# Mutational analysis of an antibody Fv designed against a Fis family transcriptional regulator

The target was a Fis family transcriptional regulator from Gammaproteobacteria.

Target sequence: MKKTDKKHEKAIITALTKVCDQAMETFEGFQWLTHQVDFNDISRSIKVTCVFETRAQVSHFIGSPTGGEKRKEMSRLIQSELKPLGIQLQDSFKQIKFDSEEACLEEHQGKWNHRLGNL

Starting Fv, numbered sequentially along each chain: VH: QVQLVQSGAEVKKPGSSVKVSCKASGGIFIVRLYSWVRQAPGQGLEYLGWIYPLEGETKYNEKFKGRVTITADKSTSTAYMELSSLRSEDTAVYYCARRKYKKYGIAGQFIYWGQGTMVTVSS VL: DVVMTQSPLSLPVTLGQPASISCRSSQSLLDSYGNTELYWFQQRPGQSPRRLIYKASNRFSGVPDRFSGSGSGTDFTLKISRVEAEDVGVYYCMQLLQFPPTFGQGTKLEIK

Folding the sequences together gives this model.
Amino acid sequence: MKKTDKKHEKAIITALTKVCDQAMETFEGFQWLTHQVDFNDISRSIKVTCVFETRAQVSHFIGSPTGGEKRKEMSRLIQSELKPLGIQLQDSFKQIKFDSEEACLEEHQGKWNHRLGNL
Amino acid sequence: QVQLVQSGAEVKKPGSSVKVSCKASGGIFIVRLYSWVRQAPGQGLEYLGWIYPLEGETKYNEKFKGRVTITADKSTSTAYMELSSLRSEDTAVYYCARRKYKKYGIAGQFIYWGQGTMVTVSS
Amino acid sequence: DVVMTQSPLSLPVTLGQPASISCRSSQSLLDSYGNTELYWFQQRPGQSPRRLIYKASNRFSGVPDRFSGSGSGTDFTLKISRVEAEDVGVYYCMQLLQFPPTFGQGTKLEIK
């Protein structure tokens, strides 16, 4: 991993930590988030997965298939914290995902590296 | 809402063992990290160790390694701390506490504490 | 182990006046991600510890805004802008940078 990639990674983690800390205080059931990124094209490749405790909490959070107000609020928060880094999501609907510990337990035995896969 | 309910007070003789329970309700038990901390009368807090029930992974403070055993029962959503070879210096209130396993998203660190279990070691 | 040193150990305060508690660590609490792994807890008489501040300066949900945390590196401060009767108790700082987590000795806040 190049020196500049490590610097970009630290900056992304710092920004997303602010999102995570705020989401913990704002959204019922929110637990943590993580990202995946290809440093050859950060804005196009970055994928943020927001993890809730239960499937029901995710369903409530998302609301309708077209998205709810809470889903939009989280998406705006993520984009606002990434923007100062020069990262503009190309398709926030595809690049911001919502998942649960319950689903990962049932479907992947709690192994997030398997569930998240590769970009 | 998450609650951690611990077993009742115990009086023990030197050289014996004590096993304190911590039953968790609310949320998914096995994907959380459960810690044990103690507080001697009139003193500060001292960390003993943790368990991650999903994988059975544990870690112990070196001071207590060999005397402390931390376990979990997934079917009852209960964590346990056993301290052996008890001495009068082990007289303390023992707390369980829940923390996040993942460092990402720090607000979850030590969110919930049990009510504490008084363990008195006397002859 | 990282040594955490609090001062003062006893802090009598007049109701409505500010209070300030210092915490110092034997090494920097800044992790490789830029997070400061310093936490504050409140323990009211006869109760278990209660969360106050995470990452040196952030209040947990439900913590009154009269509580604030500051500091970086090795020097940290918890401030109460206007002490109320319910603030009586012992305050602890804790580091979570290195295992085992370690705590300061505690600062007992009393109303004089």
């Amino acid at each position: 991993m190049k020196k500049t990639d490590k610097k970009h990674e630290k900056a992304i983690i710092t920004a997303l930590t602010k999102v995570c800390d705020q989401a913990m205080e704002t959204f019922e059931g929110f637990q943590w988030l993580t990202h995946q990124v290809d440093f050859n094209d950060i804005s196009r490749s970055i994928k943020v997965t927001c993890v809730f405790e239960t499937r029901a909490q995710v369903s409530h959070f998302i609301g309708s298939p077209t998205g709810g107000e809470k889903r939009k609020e989280m998406s705006r928060l993520i984009q606002s914290e990434l923007k100062p880094l020069g990262i503009q999501l190309q398709d926030s609907f595809k690049q911001i995902k919502f998942d649960s510990e319950e689903a990962c337990l049932e479907e992947h035995q709690g192994k997030w590296n398997h569930r998240l896969g590769n970009l | 809402q998450v609650q951690l309910v611990q077993s009742g007070a115990e009086v023990k003789k030197p050289g014996s063992s004590v096993k304190v329970s911590c039953k968790a309700s609310g949320g998914i038990f096995i994907v959380r990290l459960y810690s044990w901390v103690r507080q001697a009368p009139g003193q500060g807090l001292e960390y003993l160790g943790w368990i991650y029930p999903l994988e059975g992974e544990t870690k112990y403070n070196e001071k207590f390694k060999g005397r402390v055993t931390i376990t979990a029962d997934k079917s009852t959503s209960t964590a346990y701390m056993e301290l052996s070879s008890l001495r009068s210096e082990d007289t303390a209130v023992y707390y369980c506490a829940r923390r996040k396993y993942k460092k990402y998203g720090i607000a979850g660190q030590f969110i919930y504490w049990g009510q504490g279990t008084m363990v008195t070691v006397s002859s | 182990d990282v040594v955490m040193t609090q001062s003062p150990l006893s802090l009598p305060v007049t109701l409505g006046q500010p209070a300030s508690i210092s915490c110092r660590s034997s090494q920097s609490l800044l992790d490789s991600y830029g997070n400061t792994e310093l936490y504050w807890f409140q323990q009211r008489p006869g109760q278990s510890p209660r969360r106050l501040i995470y990452k040196a300066s952030n209040r947990f949900s439900g913590v009154p805004d009269r509580f604030s945390g500051s500091g970086s590196g090795t020097d940290f401060t918890l401030k109460i802008s206007r002490v109320e009767a319910e603030d009586v108790g012992v305050y602890y700082c804790m580091q979570l940078l290195q295992f085992p987590p370690t705590f300061g000795q505690g600062t007992k806040l009393e109303i004089k």

All structures were computer models, and all binding effects were predicted from them rather than measured.

## 1. Heavy-chain I28H

Heavy-chain I28H caused a large predicted loss. In CDR-H1, I28 had packed against target E53, E101, E102 and L105 and made a backbone hydrogen bond to E53. The variant could not be placed reliably, but a polar ring may suit this surface less well than an aliphatic side chain. I28 was retained.

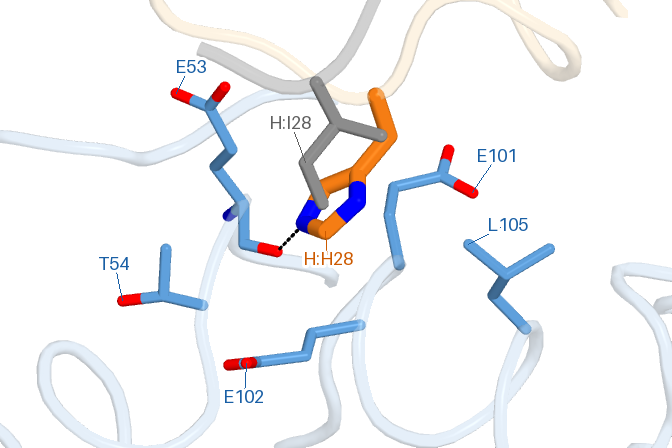
Heavy-chain I28H, with the old side chain gray, the new one orange, and target E53, T54, E101, E102 and L105 blue. Dashes in these pictures mark polar contacts in a single prediction; the discussion ignores those that don't recur across predictions.

## 2. Heavy-chain Y104N

Heavy-chain Y104N was predicted to be harmless. The CDR-H3 tyrosine had only grazed target W32 and T34, whereas asparagine made a backbone hydrogen bond to T34. Heavy-chain K100 gained a hydrogen bond to the target F30 backbone, while heavy-chain I28 lost its packing against target E101. These changes may have cancelled out, and the mutation was not adopted.

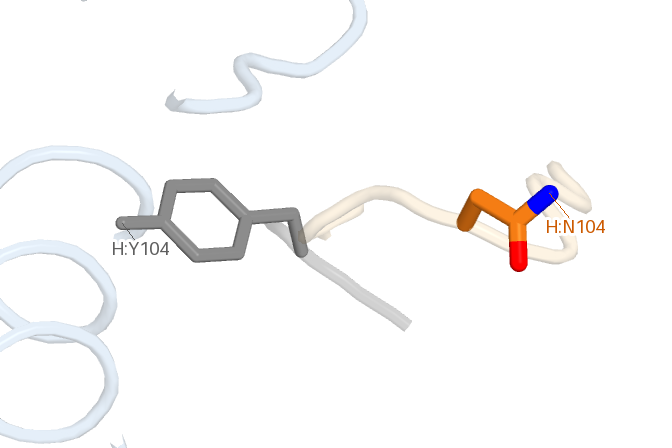
Heavy-chain Y104N, with the parent superimposed on the variant's pose.

## 3. Heavy-chain G27Y and I28W

With heavy-chain G27Y and I28W, predicted binding was weaker. G27 had lightly touched target E53, beside the closely packed heavy-chain I28. Adjacent aromatic rings may have crowded CDR-H1, although no dependable pose emerged and neither mutation was tested alone. The parent sequence was kept.

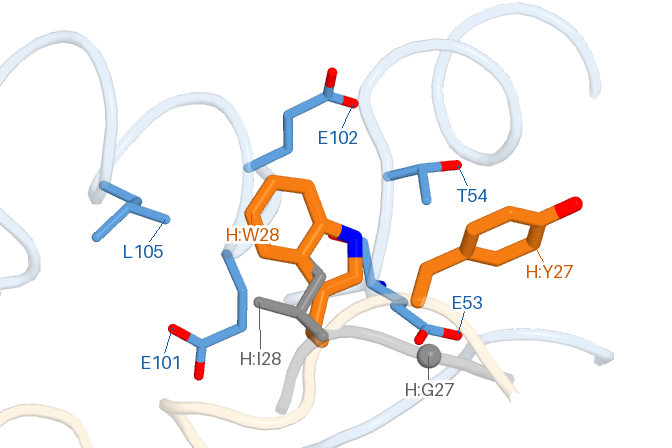
Heavy-chain G27Y and I28W beside target E53, T54, E101, E102 and L105.

## 4. Heavy-chain A107N and light-chain S61D

The predicted effect of heavy-chain A107N with light-chain S61D was negative. A107 in CDR-H3 had lacked a stable target contact, while S61 in CDR-L2 had made a backbone hydrogen bond to target E25. Aspartate could repel that glutamate, but the variant's placement was uncertain and either mutation might have been responsible. Both were discarded.

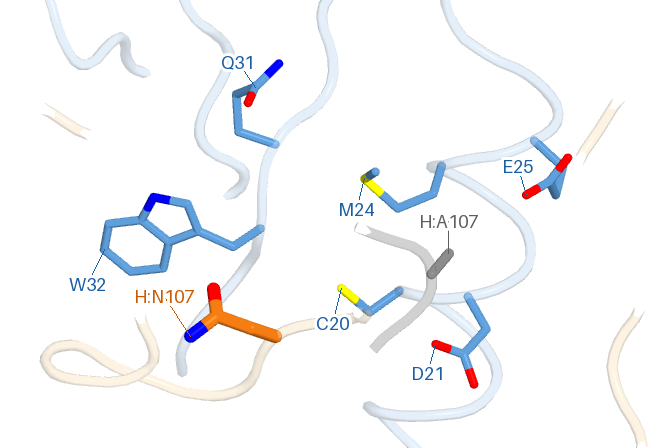
Heavy-chain A107N, overlaid on the parent's pose, near target C20, D21, M24, E25, Q31 and W32.

## 5. Heavy-chain L54Y and A107K

Together, heavy-chain L54Y and A107K were predicted to be very harmful. L54 in CDR-H2 had rested against target loop residue G110, whereas heavy-chain A107 had no steady partner. Both replacements added bulk, and lysine added charge, but without a reliable pose the cause remained unresolved. Neither was kept.

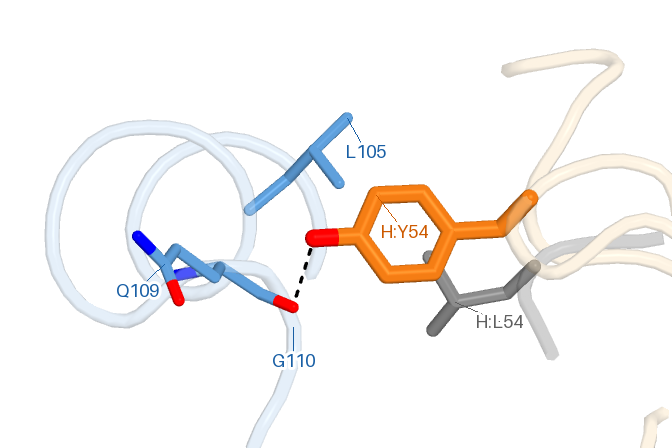
Heavy-chain L54Y with target L105, Q109 and G110.

## 6. Heavy-chain Y104P

Heavy-chain Y104P gave a predicted loss and was set aside. The tyrosine's contacts with target W32 and T34 had been marginal, and the proline variant's binding geometry was uncertain. Proline restricts the backbone and removes its amide hydrogen, so it may have disturbed the conformation or hydrogen bonding of CDR-H3.

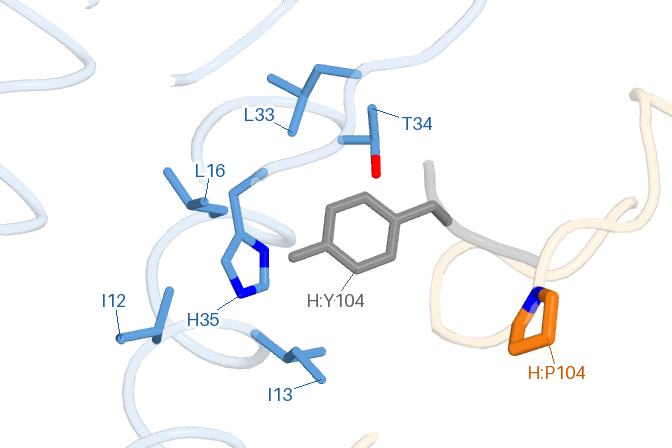
Heavy-chain Y104P, overlaid on the parent's pose, near target I12, I13, L16, L33, T34 and H35.

## 7. Heavy-chain F110T and light-chain S32E

Heavy-chain F110T with light-chain S32E produced a large predicted gain, and both entered the parent sequence. In CDR-H3, F110 had made no persistent target contact, and threonine only brushed target M24. In CDR-L1, serine and glutamate alike scarcely reached target K10, while light-chain Y54 lost its packing against target D21. Longer-range attraction to target K10 or a resettling of CDR-H3 might have contributed, but the contacts did not explain the gain.

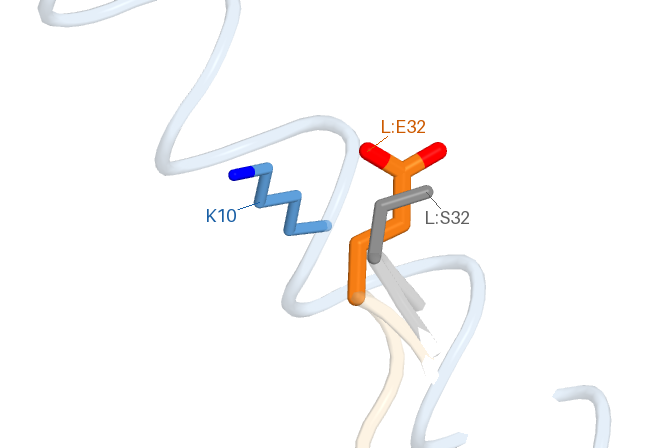
Light-chain S32E beside target K10.

## 8. Light-chain Y33W

Light-chain Y33W left predicted binding essentially unchanged. The CDR-L1 tyrosine had packed against target helix residues K10 and I13 and made a backbone hydrogen bond to target T14. Tryptophan preserved only the I13 contact, suggesting that aromatic packing there mattered most. Tyrosine was retained.

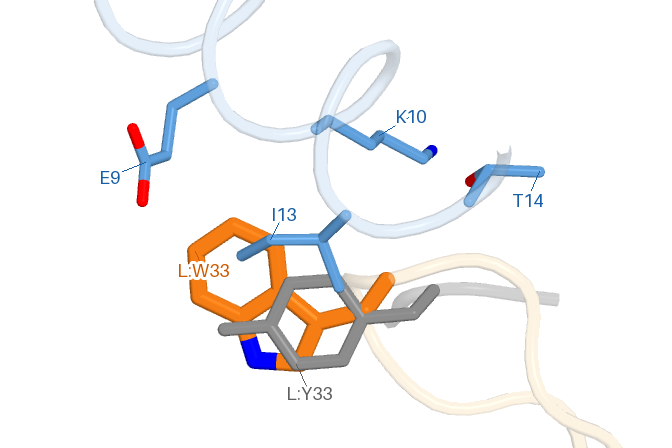
Light-chain Y33W with target E9, K10, I13 and T14.

## 9. Heavy-chain I30V and K100L

With heavy-chain I30V and K100L, predicted binding was stronger. Valine maintained the CDR-H1 contact with target L105. In CDR-H3, lysine's hydrogen bond to the target Q31 backbone gave way to leucine packing against Q31, and heavy-chain G108 formed a backbone-to-backbone hydrogen bond with that residue. Heavy-chain K102 gained packing against target W32 and a salt bridge to target E101, although heavy-chain Y104 stopped packing against target W32 and W112. The loop may have become better seated overall. Both mutations were carried forward, their separate contributions unknown.

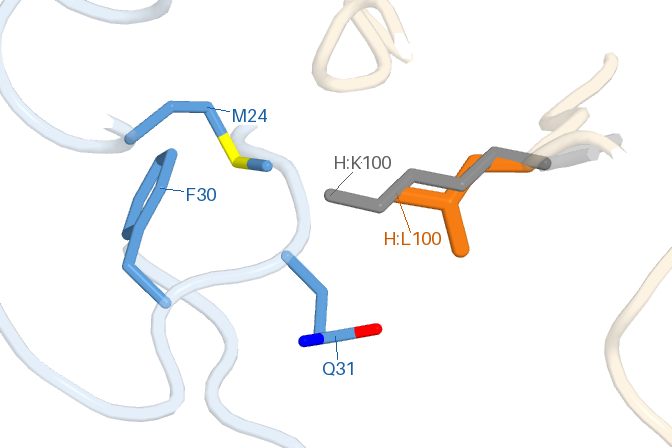
Heavy-chain K100L with target M24, F30 and Q31.

## 10. Heavy-chain G108V and light-chain E32A

Heavy-chain G108V with light-chain E32A was predicted to be harmful. Valine packed against target C20, D21 and M24 but lacked glycine's backbone bond to target Q31, and alanine lost the backbone bond that glutamate now made to target K10. Heavy-chain L100 and K102 also lost their contacts, although heavy-chain Y104 regained the target tryptophans. A branched side chain may have displaced CDR-H3, but its effect was not isolated. The parent sequence stood.

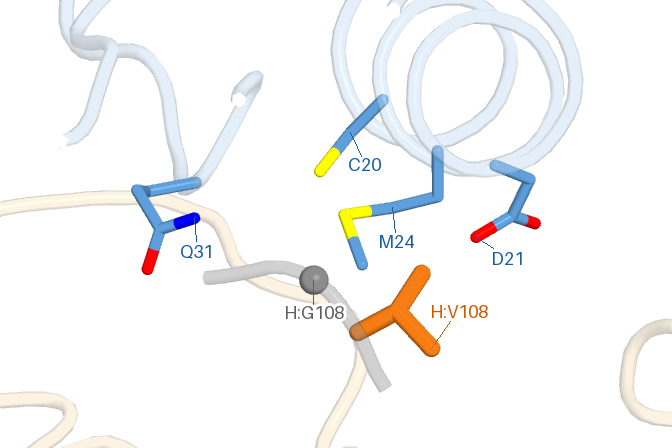
Heavy-chain G108V with target C20, D21, M24 and Q31.

## 11. Heavy-chain T110I and light-chain Y54R

Combining heavy-chain T110I and light-chain Y54R made predicted binding much weaker. Isoleucine packed against target M24, which threonine had only skimmed. The framework tyrosine had packed against and hydrogen-bonded to target D21; arginine bonded to the D21 backbone and formed salt bridges with target D21 and E25. However, heavy-chain K102 lost target W32 and E101, and heavy-chain G108 lost its bond to target Q31. These losses apparently outweighed the additions, which included renewed tryptophan packing by heavy-chain Y104. The variant was dropped.

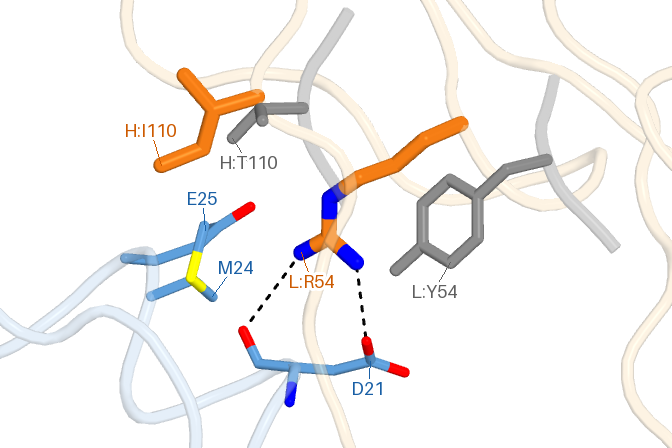
Light-chain Y54R and heavy-chain T110I with target D21, M24 and E25.

## 12. Heavy-chain I28R and G108A

Heavy-chain I28R and G108A had a negative predicted effect and were not adopted. Arginine kept isoleucine's contacts with target E53, E102 and L105 and added a salt bridge to E102. Alanine kept the backbone bond to target Q31 and added packing against target M24. The contacts therefore did not account for the loss.

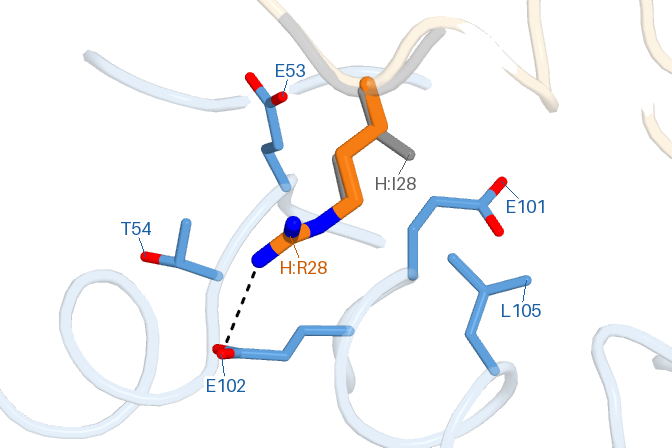
Heavy-chain I28R with target E53, T54, E101, E102 and L105.

## 13. Heavy-chain V31E

Heavy-chain V31E brought a large predicted loss. Valine had packed against target E101 and L105, whereas glutamate placed a negative charge close to E101. Heavy-chain I28 also lost its contacts with target E53 and E102, suggesting that repulsion unsettled the neighbouring part of CDR-H1. Valine was kept.

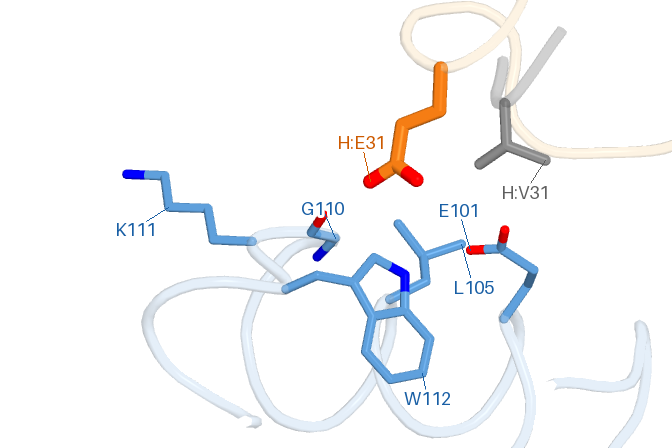
Heavy-chain V31E with target E101, L105, G110, K111 and W112.

## 14. Heavy-chain L100H and K102M

Heavy-chain L100H with K102M weakened predicted binding. Histidine retained leucine's packing against target Q31, added hydrogen bonds to it and reached target M24. Methionine, however, lost lysine's packing against target W32 and its salt bridge to target E101, while heavy-chain Y104 again met the target tryptophans. Removing the charge was a plausible cause, though not separately tested. Neither mutation was retained.

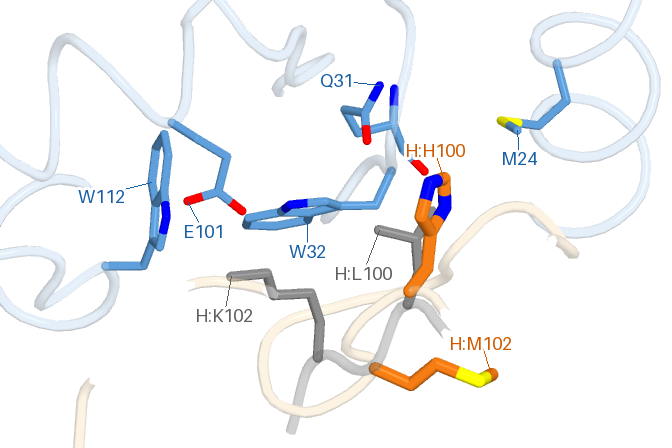
Heavy-chain L100H and K102M with target M24, Q31, W32, E101 and W112.

## 15. Heavy-chain Y104Q

Heavy-chain Y104Q was predicted to be helpful and was adopted. Glutamine kept the backbone hydrogen bond to target T34 that tyrosine made in this parent sequence, and added packing against target W32 and W112. Tyrosine had reached both tryptophans in variants lacking the heavy-chain K102 contacts. The slimmer, more flexible glutamine apparently allowed both sets of interactions to coexist.

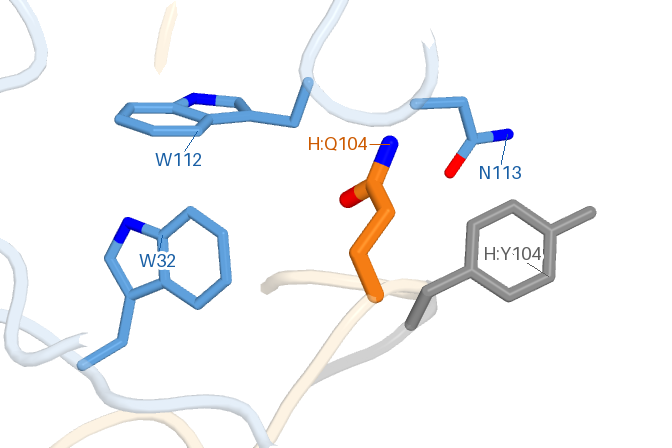
Heavy-chain Y104Q with target W32, W112 and N113.

## The resulting design and the target's preferences

The best design combined heavy-chain I30V, K100L, Y104Q and F110T with light-chain S32E. Its interface was modelled with confidence, and its predicted binding was much stronger than that of the starting Fv.

Final sequence: VH: QVQLVQSGAEVKKPGSSVKVSCKASGGIFVVRLYSWVRQAPGQGLEYLGWIYPLEGETKYNEKFKGRVTITADKSTSTAYMELSSLRSEDTAVYYCARRLYKKQGIAGQTIYWGQGTMVTVSS VL: DVVMTQSPLSLPVTLGQPASISCRSSQSLLDEYGNTELYWFQQRPGQSPRRLIYKASNRFSGVPDRFSGSGSGTDFTLKISRVEAEDVGVYYCMQLLQFPPTFGQGTKLEIK

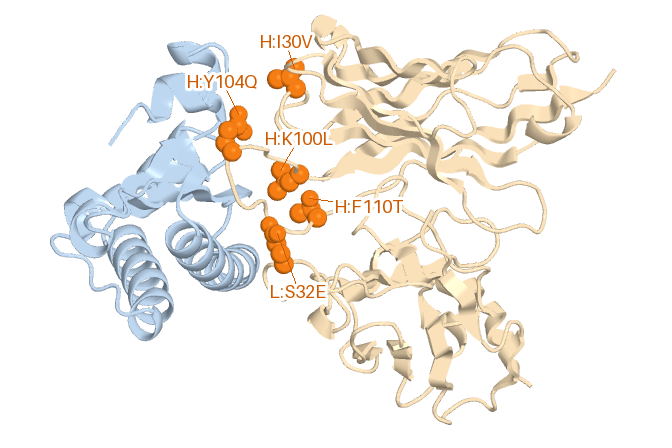
The final complex, with the target pale blue, the Fv pale orange and side chains differing from the start as orange spheres.

In heavy-chain CDR-H1, the predictions favored aliphatic residues at 28, 30 and 31 against target L105. Nearby, heavy-chain R32 engaged target Q31 and E53, and heavy-chain L54 covered target G110.

In heavy-chain CDR-H3, the favored arrangement placed leucine at 100 against target Q31, lysine at 102 against target W32 and E101, and glutamine at 104 against the target tryptophans. Heavy-chain Q104, I106 and G108 made backbone hydrogen bonds along the target strand at T34, L33 and Q31, with the hydrophobic I106, never mutated, also packing against the adjoining helix. Either tyrosine or tryptophan served at light-chain 33. Heavy-chain T110 and light-chain E32 were favored as a pair, despite little direct contact.

The predictions disfavored histidine at heavy-chain 28, glutamate at 31 and proline at 104. Less certainly, because the mutations were paired, they also disfavored larger residues at heavy-chain 28, 107 and 108. Added packing against target M24 or salt bridges to target D21 and E25 brought no predicted gain in the variants that made them, so the predictions favored preserving the CDR-H3 contacts along the target strand and with target E101.